# Tuning a nanobody against VHS1019

The target is the VHS1019 protein: MQTLNEAVSEAVQELSVTKTRLELIHQLGKTCPTLSTPTATRVMAQGEADLFEALNALRANQYDAAAVKLNDVITKVNYLSDTLANSLNPVLQPGEEFASSLKNMIYSVRRDLARSHTNAREYGARLQ

The starting nanobody, numbered sequentially along its chain, is: EVQLVESGGGVVQPGGSLRLSCAASGSISSIDDMAWYRQAPGKQRELVALIYNDRPFSSADSVKGRFTISRVNAKDTVYLQMNSLRPEDTALYYCYMYKKGEGTPVAYWGQGTLVTVSS

Predicted structure:
């Protein structure tokens, strides 16, 4: 049986990997017209800040706070993925390969964040 | 476990070229992304180039057209061809690989190889 401390340690590692992936998306997004608008740039920065706060909360065993911040990140990531998806043709056209790859990377981050959120809720419940 | 070893760094004059290599041990089919990052003294680490689903991408405008990332399909090896090097390219260059194969994402970092561009 995995202890709560062991589970949380793994979750911190997983969320740290997710944080690196969001930062990578941010760097690539600077050359993507859809993601380099003022609104998208602000949402990306807010998402990164929320993720950093979620990671800090998880490290501090503040599981409910971590879950709240993870939901905040998920909201920002949903905005970015929807914005990018809406800008792409239903059938991928020449020149859209980069944006399509970036969208798929954002979807992967969203999935990982959803798992991290579920885990944080579970850890909070174990304390109660 | 996957271990990353960079090589090919060194001292080179402005306008020169270097080719960095990074070899991974372990499962070849599990690695989803390969990338090069760099960190100059006093600066934050920045993405230089990425391979995602066998497609290369350059991240920084300052390296666009000068650096090319590639991989050998049959091996967990990634290269960075650096041309037209400038003093501002001086940095510690890190190899990065991302693996999602077992449902839990894992990132691996190399120790870095130093590139110095000076006359």
């Amino acid at each position: 049986m995995q202890t709560l401390n062991e589970a949380v340690s793994e979750a911190v590692q997983e969320l740290s990997v997710t944080k690196t992936r969001l930062e990578l998306i941010h760097q690539l997004g600077k050359t993507c017209p859809t993601l380099s608008t003022p609104t998208a740039t602000r949402v990306m920065a807010q998402g990164e800040a929320d993720l950093f706060e979620a990671l800090n909360a998880l490290r501090a065993n503040q599981y409910d706070a971590a879950a709240v911040k993870l939901n905040d990140v998920i909201t920002k990531v949903n905005y970015l993925s929807d914005t990018l998806a809406n800008s792409l043709n239903p059938v991928l056209q020449p020149g859209e390969e980069f944006a399509s790859s970036l969208k798929n990377m954002i979807y992967s981050v969203r999935r990982d964040l959803a798992r991290s959120h579920t885990n944080a809720r579970e850890y909070g419940a174990r304390l109660q | 476990e996957v271990q990353l070893v960079e090589s090919g760094g060194g001292v080179v004059q402005p306008g020169g070229s270097l080719r960095l290599s990074c070899a991974a041990s372990g499962s070849i089919s599990s690695i989803d992304d390969m990338a090069w990052y760099r960190q100059a003294p006093g600066k934050q680490r920045e993405l230089v180039a990425l391979i995602y689903n066998d497609r290369p991408f350059s991240s920084a405008d300052s390296v666009k057209g000068r650096f090319t990332i590639s991989r050998v399909n049959a091996k967990d090896t990634v290269y960075l061809q650096m041309n037209s090097l400038r003093p501002e390219d001086t940095a510690l260059y890190y190899c990065y690989m991302y693996k999602k194969g077992e449902g839990t994402p894992v990132a691996y970092w190399g120790q870095g190889t130093l590139v110095t561009v000076s006359s």

All structures and binding changes here come from a model's prediction of each variant's interface, and none is measured.

## 1. Y98M + V106M

Both positions lie in the nanobody's CDR3, where Y98 rests against target V17 and R21 and V106 only grazes V17. If we introduce Y98M + V106M, we see much looser predicted binding.

The model cannot place this variant reliably, so there are no new contacts to interpret. Losing the broad tyrosine ring is a plausible cause, but its effect cannot be separated from that of V106M. The starting design remains the current lead.

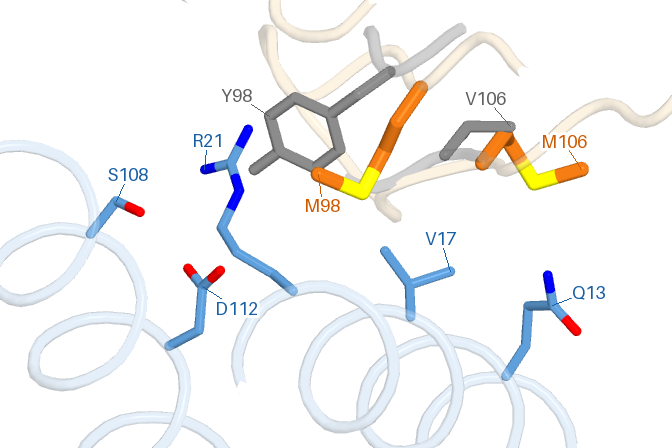
Y98M + V106M near target V17, R21 and D112, with old side chains in gray, new ones in orange and target residues in blue. These views use one predicted model apiece and draw its polar contacts as dashes; the text counts only contacts that most of the models share.

## 2. T104N + P105V

In CDR3, T104 sits against target E14, while P105 lightly brushes target V17, D112 and R115. The predicted effect of T104N + P105V on binding is unfavorable.

N104 hardly reaches target E14, V105 settles against target E14 and V17, and framework L47 picks up target L24. Added contacts do not guarantee a gain: removing proline may loosen the loop, although either substitution could be responsible. Neither is kept.

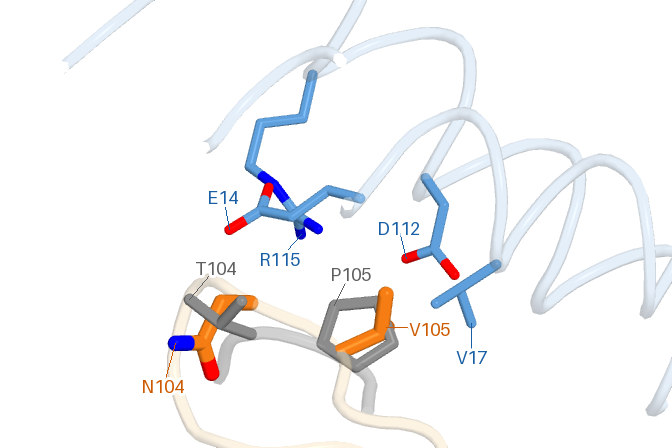
T104N + P105V beside target E14, V17, D112 and R115.

## 3. K100R

K100 in CDR3 forms a salt bridge with target D112, close to the like charges of target R111 and R115. Under K100R, predicted affinity for the target goes up.

R100 keeps the bridge and now lies against target R111, while nanobody L50 loses contact with target M105. Arginine's flat guanidinium group can stack on another arginine despite their shared charge, which may explain the gain. This variant becomes the current lead.

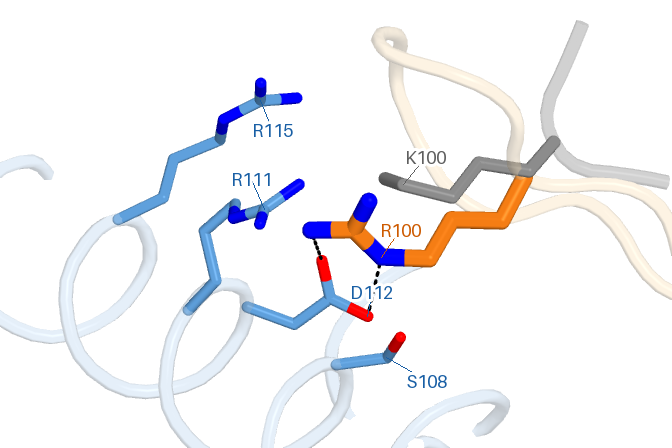
K100R among target S108, R111, D112 and R115.

## 4. R100Y

The lead's R100 leans on target R111 and pairs with target D112. If we introduce R100Y, the model predicts looser binding.

Y100 still rests on target R111, and nanobody L50 regains target M105, but a neutral ring cannot form the salt bridge. Packing alone appears insufficient here, so R100 stays.

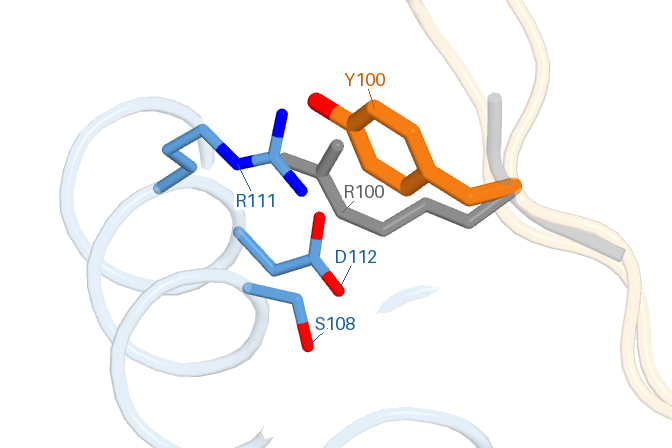
R100Y next to target S108, R111 and D112.

## 5. T104G

T104 in CDR3 contacts target E14. For T104G, the computed effect on binding is favorable.

G104 only skims target E14 and R115, while nanobody L47 gains target L24 and nanobody L50 recovers target M105. Asparagine also drew away from E14 in variant 2, so shedding that contact is probably not the whole story. Glycine may allow a backbone shape that seats the nanobody better. T104G joins K100R in the current lead.

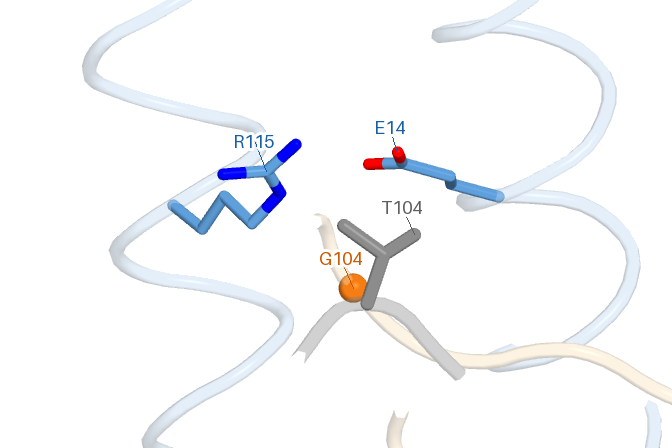
T104G with target E14 and R115.

## 6. D33F

D33 in CDR1 makes a salt bridge with target R21. Under D33F, modelled affinity goes down sharply.

No dependable binding arrangement emerges. Phenylalanine removes the negative charge and adds a bulky ring, so the likely costs are a lost partner for target R21 and perhaps crowding. The current lead is unchanged.

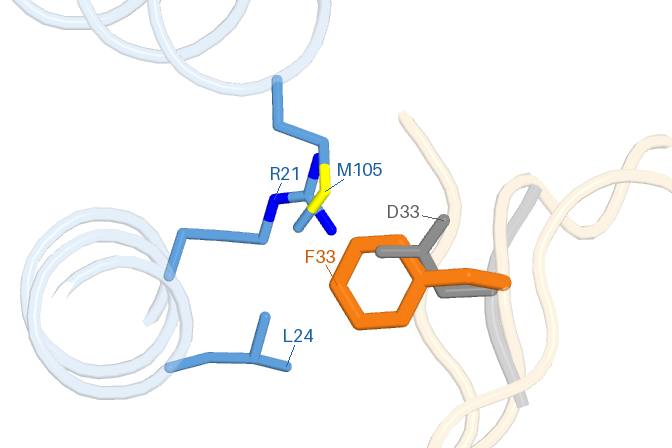
D33F, laid onto the earlier design's pose, near target R21, L24 and M105.

## 7. R55K

R55 in CDR2 lies against target E97. If we introduce R55K, we see essentially steady predicted binding.

K55 forms a salt bridge with target E97. Exchanging one long, positive side chain for another may change little overall, since ion pairs must compete with water. The current lead keeps R55.

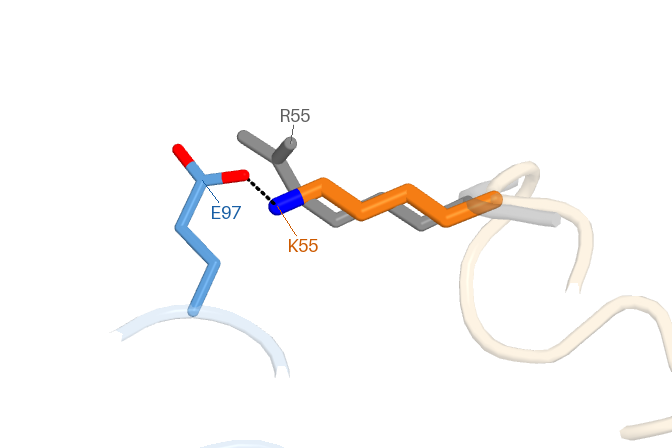
R55K beside target E97.

## 8. D33E + S58W

D33 in CDR1 pairs with target R21, while S58 in CDR2 has no consistent contact with the target. The prediction for D33E + S58W shows a favorable effect on binding.

E33 preserves the salt bridge. W58 nestles against target L28 and F98 and hydrogen-bonds to target T31. Nanobody L50 and F57 also reach target L28, nanobody Y98 gains a hydrogen bond to target R21, and framework L47 leaves target L24, Q27 and L28.

Tryptophan offers a large nonpolar face and a hydrogen-bond donor, which plausibly suits this patch, though this variant alone cannot divide the credit. Both substitutions enter the current lead.

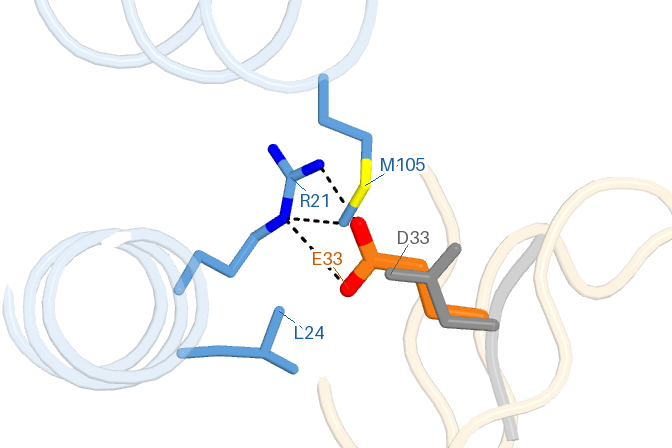
D33E with target R21, L24 and M105.

## 9. Y52F + P105G

Y52 in CDR2 covers target S101 and M105, and P105 in CDR3 now rests on target E14, V17 and D112. Under Y52F + P105G, predicted affinity falls steeply.

F52 retains the tyrosine's contacts, whereas G105 only brushes target V17 and D112. Nanobody Y98 loses its hydrogen bond to target R21, and framework L47 gains target L24. The contacts point toward the loss of proline's packing and rigidity, but the missing tyrosine hydroxyl could also matter. Neither substitution is carried forward.

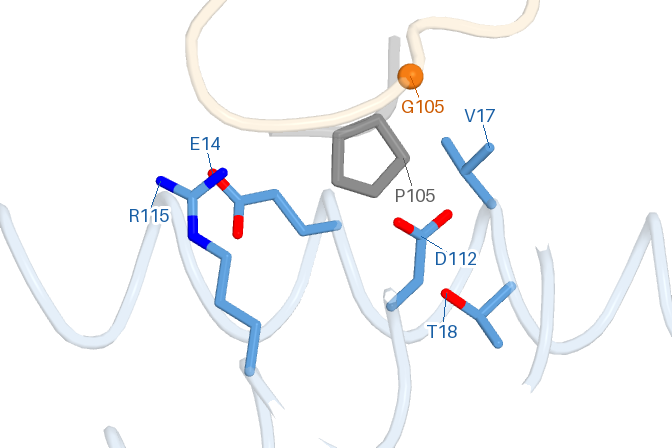
P105G near target E14, V17, T18, D112 and R115.

## 10. G103P

G103 in CDR3 hydrogen-bonds through its backbone to target R115. If we introduce G103P, modelled binding stays about the same.

P103 leans against target R115 without the hydrogen bond, and framework L47 gains target L24. The added packing may simply offset the lost bond. The current lead retains G103.

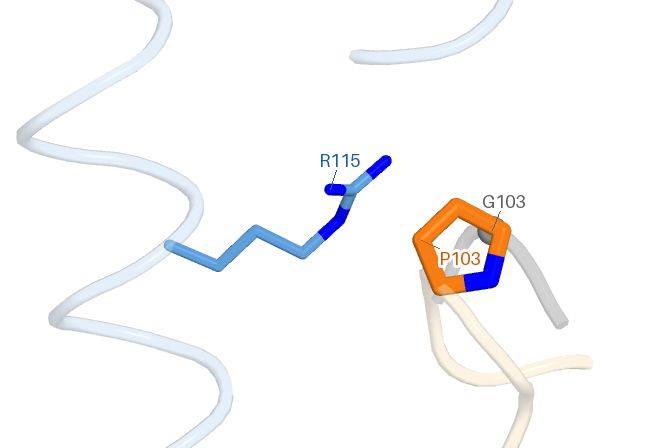
G103P beside target R115.

## 11. G103P + A107G

In the lead's CDR3, G103 makes its backbone bond to target R115, and A107 touches target V17. The expected effect of G103P + A107G on binding is roughly neutral.

This time P103 both keeps the bond and rests on target R115, while G107 scarcely reaches target V17. Framework L47 gains target L24, and nanobody Y98 loses its hydrogen bond to target R21. Small gains and losses may cancel, and the pair is not adopted.

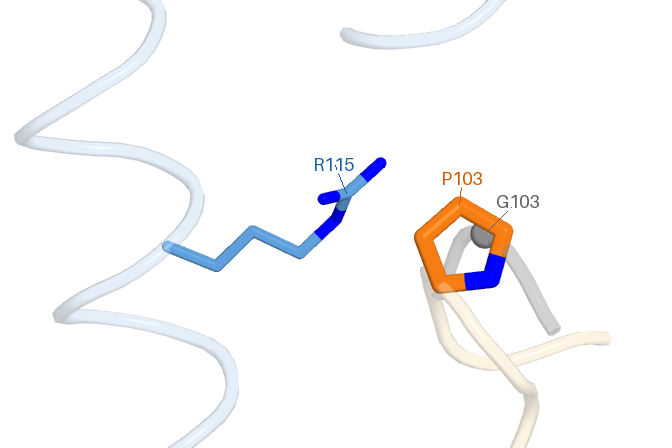
The G103P substitution of this pair, with target R115.

## 12. G103D

G103, which has no side chain, engages target R115 through the CDR3 backbone. Under G103D, predicted affinity holds steady.

D103 keeps the backbone hydrogen bond but forms no salt bridge with target R115. Together with the proline variants, this suggests that the side chain here matters little. G103 stays.

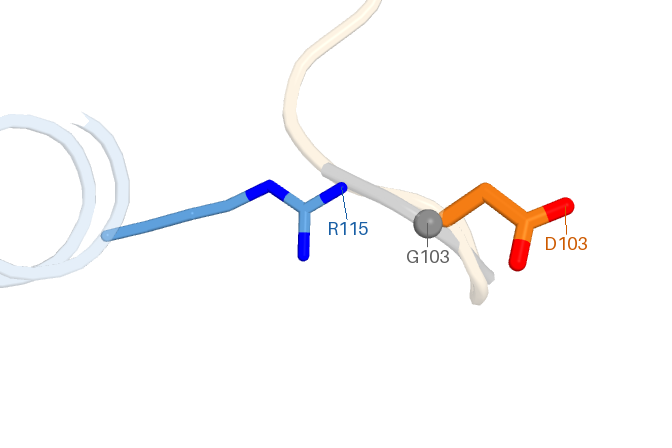
G103D next to target R115.

## 13. E33D

E33 in CDR1 bridges to target R21, and this substitution restores the starting residue while leaving nanobody W58 in place. If we introduce E33D, we see little change in predicted binding.

D33 makes the same bridge. Nanobody Y98 loses its hydrogen bonds to target R21 and D112, and framework L47 gains target L24. Either acid seems to serve, which points to S58W as the main source of the gain in variant 8. The current lead keeps E33.

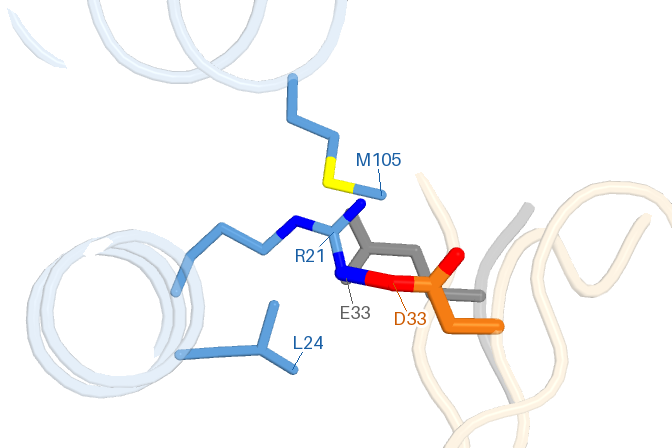
E33D near target R21, L24 and M105.

## 14. R55L + Y96G

R55 in CDR2 has no lasting target contact in the current lead, while Y96 in CDR3 lies against target T20. For R55L + Y96G, the computed effect on binding is strongly unfavorable.

Neither L55 nor G96 holds a contact with the target, and nanobody Y98 loses its hydrogen bond to target R21. Y96G is the likelier cause, since it removes a ring from the interface and may unsettle the base of CDR3, but R55L could contribute. Both are set aside.

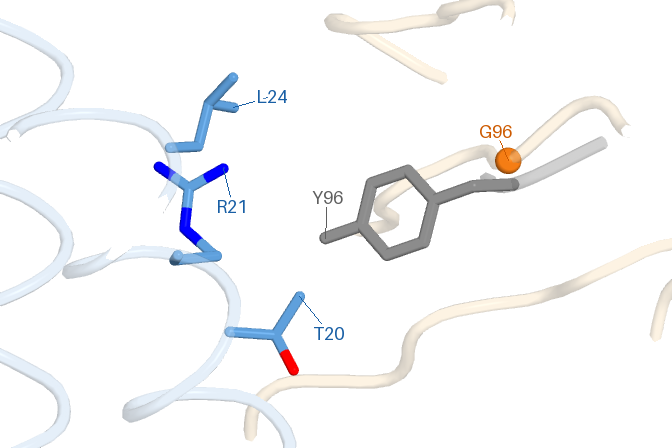
Y96G with target T20, R21 and L24.

## 15. Y52N

The ring of Y52 in CDR2 rests on target S101 and M105. Under Y52N, predicted affinity goes down.

N52 makes only glancing contact with target M105. Nanobody L50 picks up that methionine, and nanobody Y98 loses its hydrogen bond to target R21. A short, polar amide probably cannot cover the surface that an aromatic ring does, so Y52 stays.

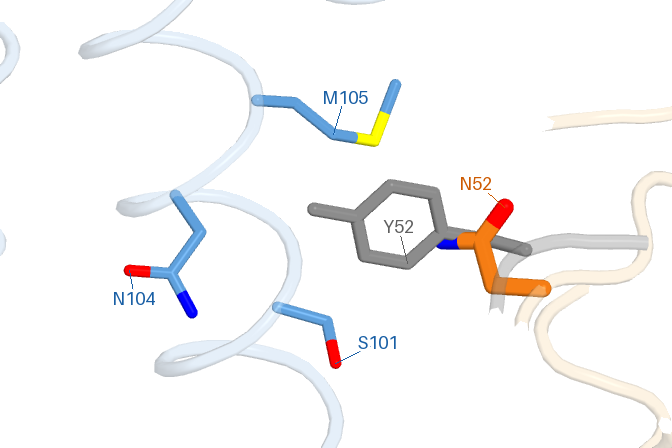
Y52N beside target S101, N104 and M105.

## The final design and what the target favors

The best design is variant 8, which carries D33E + S58W + K100R + T104G. It has a confidently modelled interface and is predicted to bind much more tightly than the starting nanobody.

Its sequence is: EVQLVESGGGVVQPGGSLRLSCAASGSISSIDEMAWYRQAPGKQRELVALIYNDRPFWSADSVKGRFTISRVNAKDTVYLQMNSLRPEDTALYYCYMYKRGEGGPVAYWGQGTLVTVSS

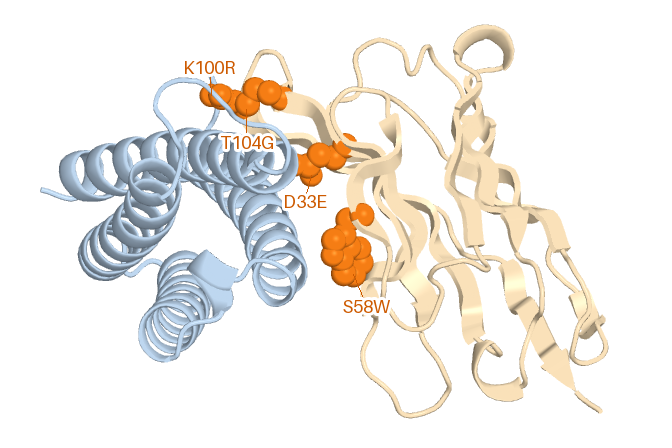
The whole final complex, with the target in pale blue, the nanobody in pale orange and the side chains that differ from the start as orange spheres.

The predictions favor a binder that meets the charges on this helical surface. Nanobody position 33 calls for an acid, either D or E, opposite target R21. Position 100 does best with arginine, which pairs with target D112 while lying against target R111.

They also favor large nonpolar and aromatic side chains in CDR2. Nanobody L50, F57 and W58 together cover target L24, L28 and F98, with W58 also bonding to target T31, while nanobody Y52 covers target S101 and M105.

In CDR3, the favored arrangement places Y96 on target T20, Y98 on target V17 and R21, and P105 on target E14, V17 and D112, with glycine at 104. The case for Y96, Y98 and P105 is less direct, because each is replaced only alongside another substitution.

The predictions argue against replacing the charged residues at nanobody positions 33 and 100 with aromatics, shrinking Y52 to a small polar residue and, more tentatively, removing Y96, Y98 or P105. Lysine at 55 and proline or aspartate at 103 are tolerated but bring no predicted gain.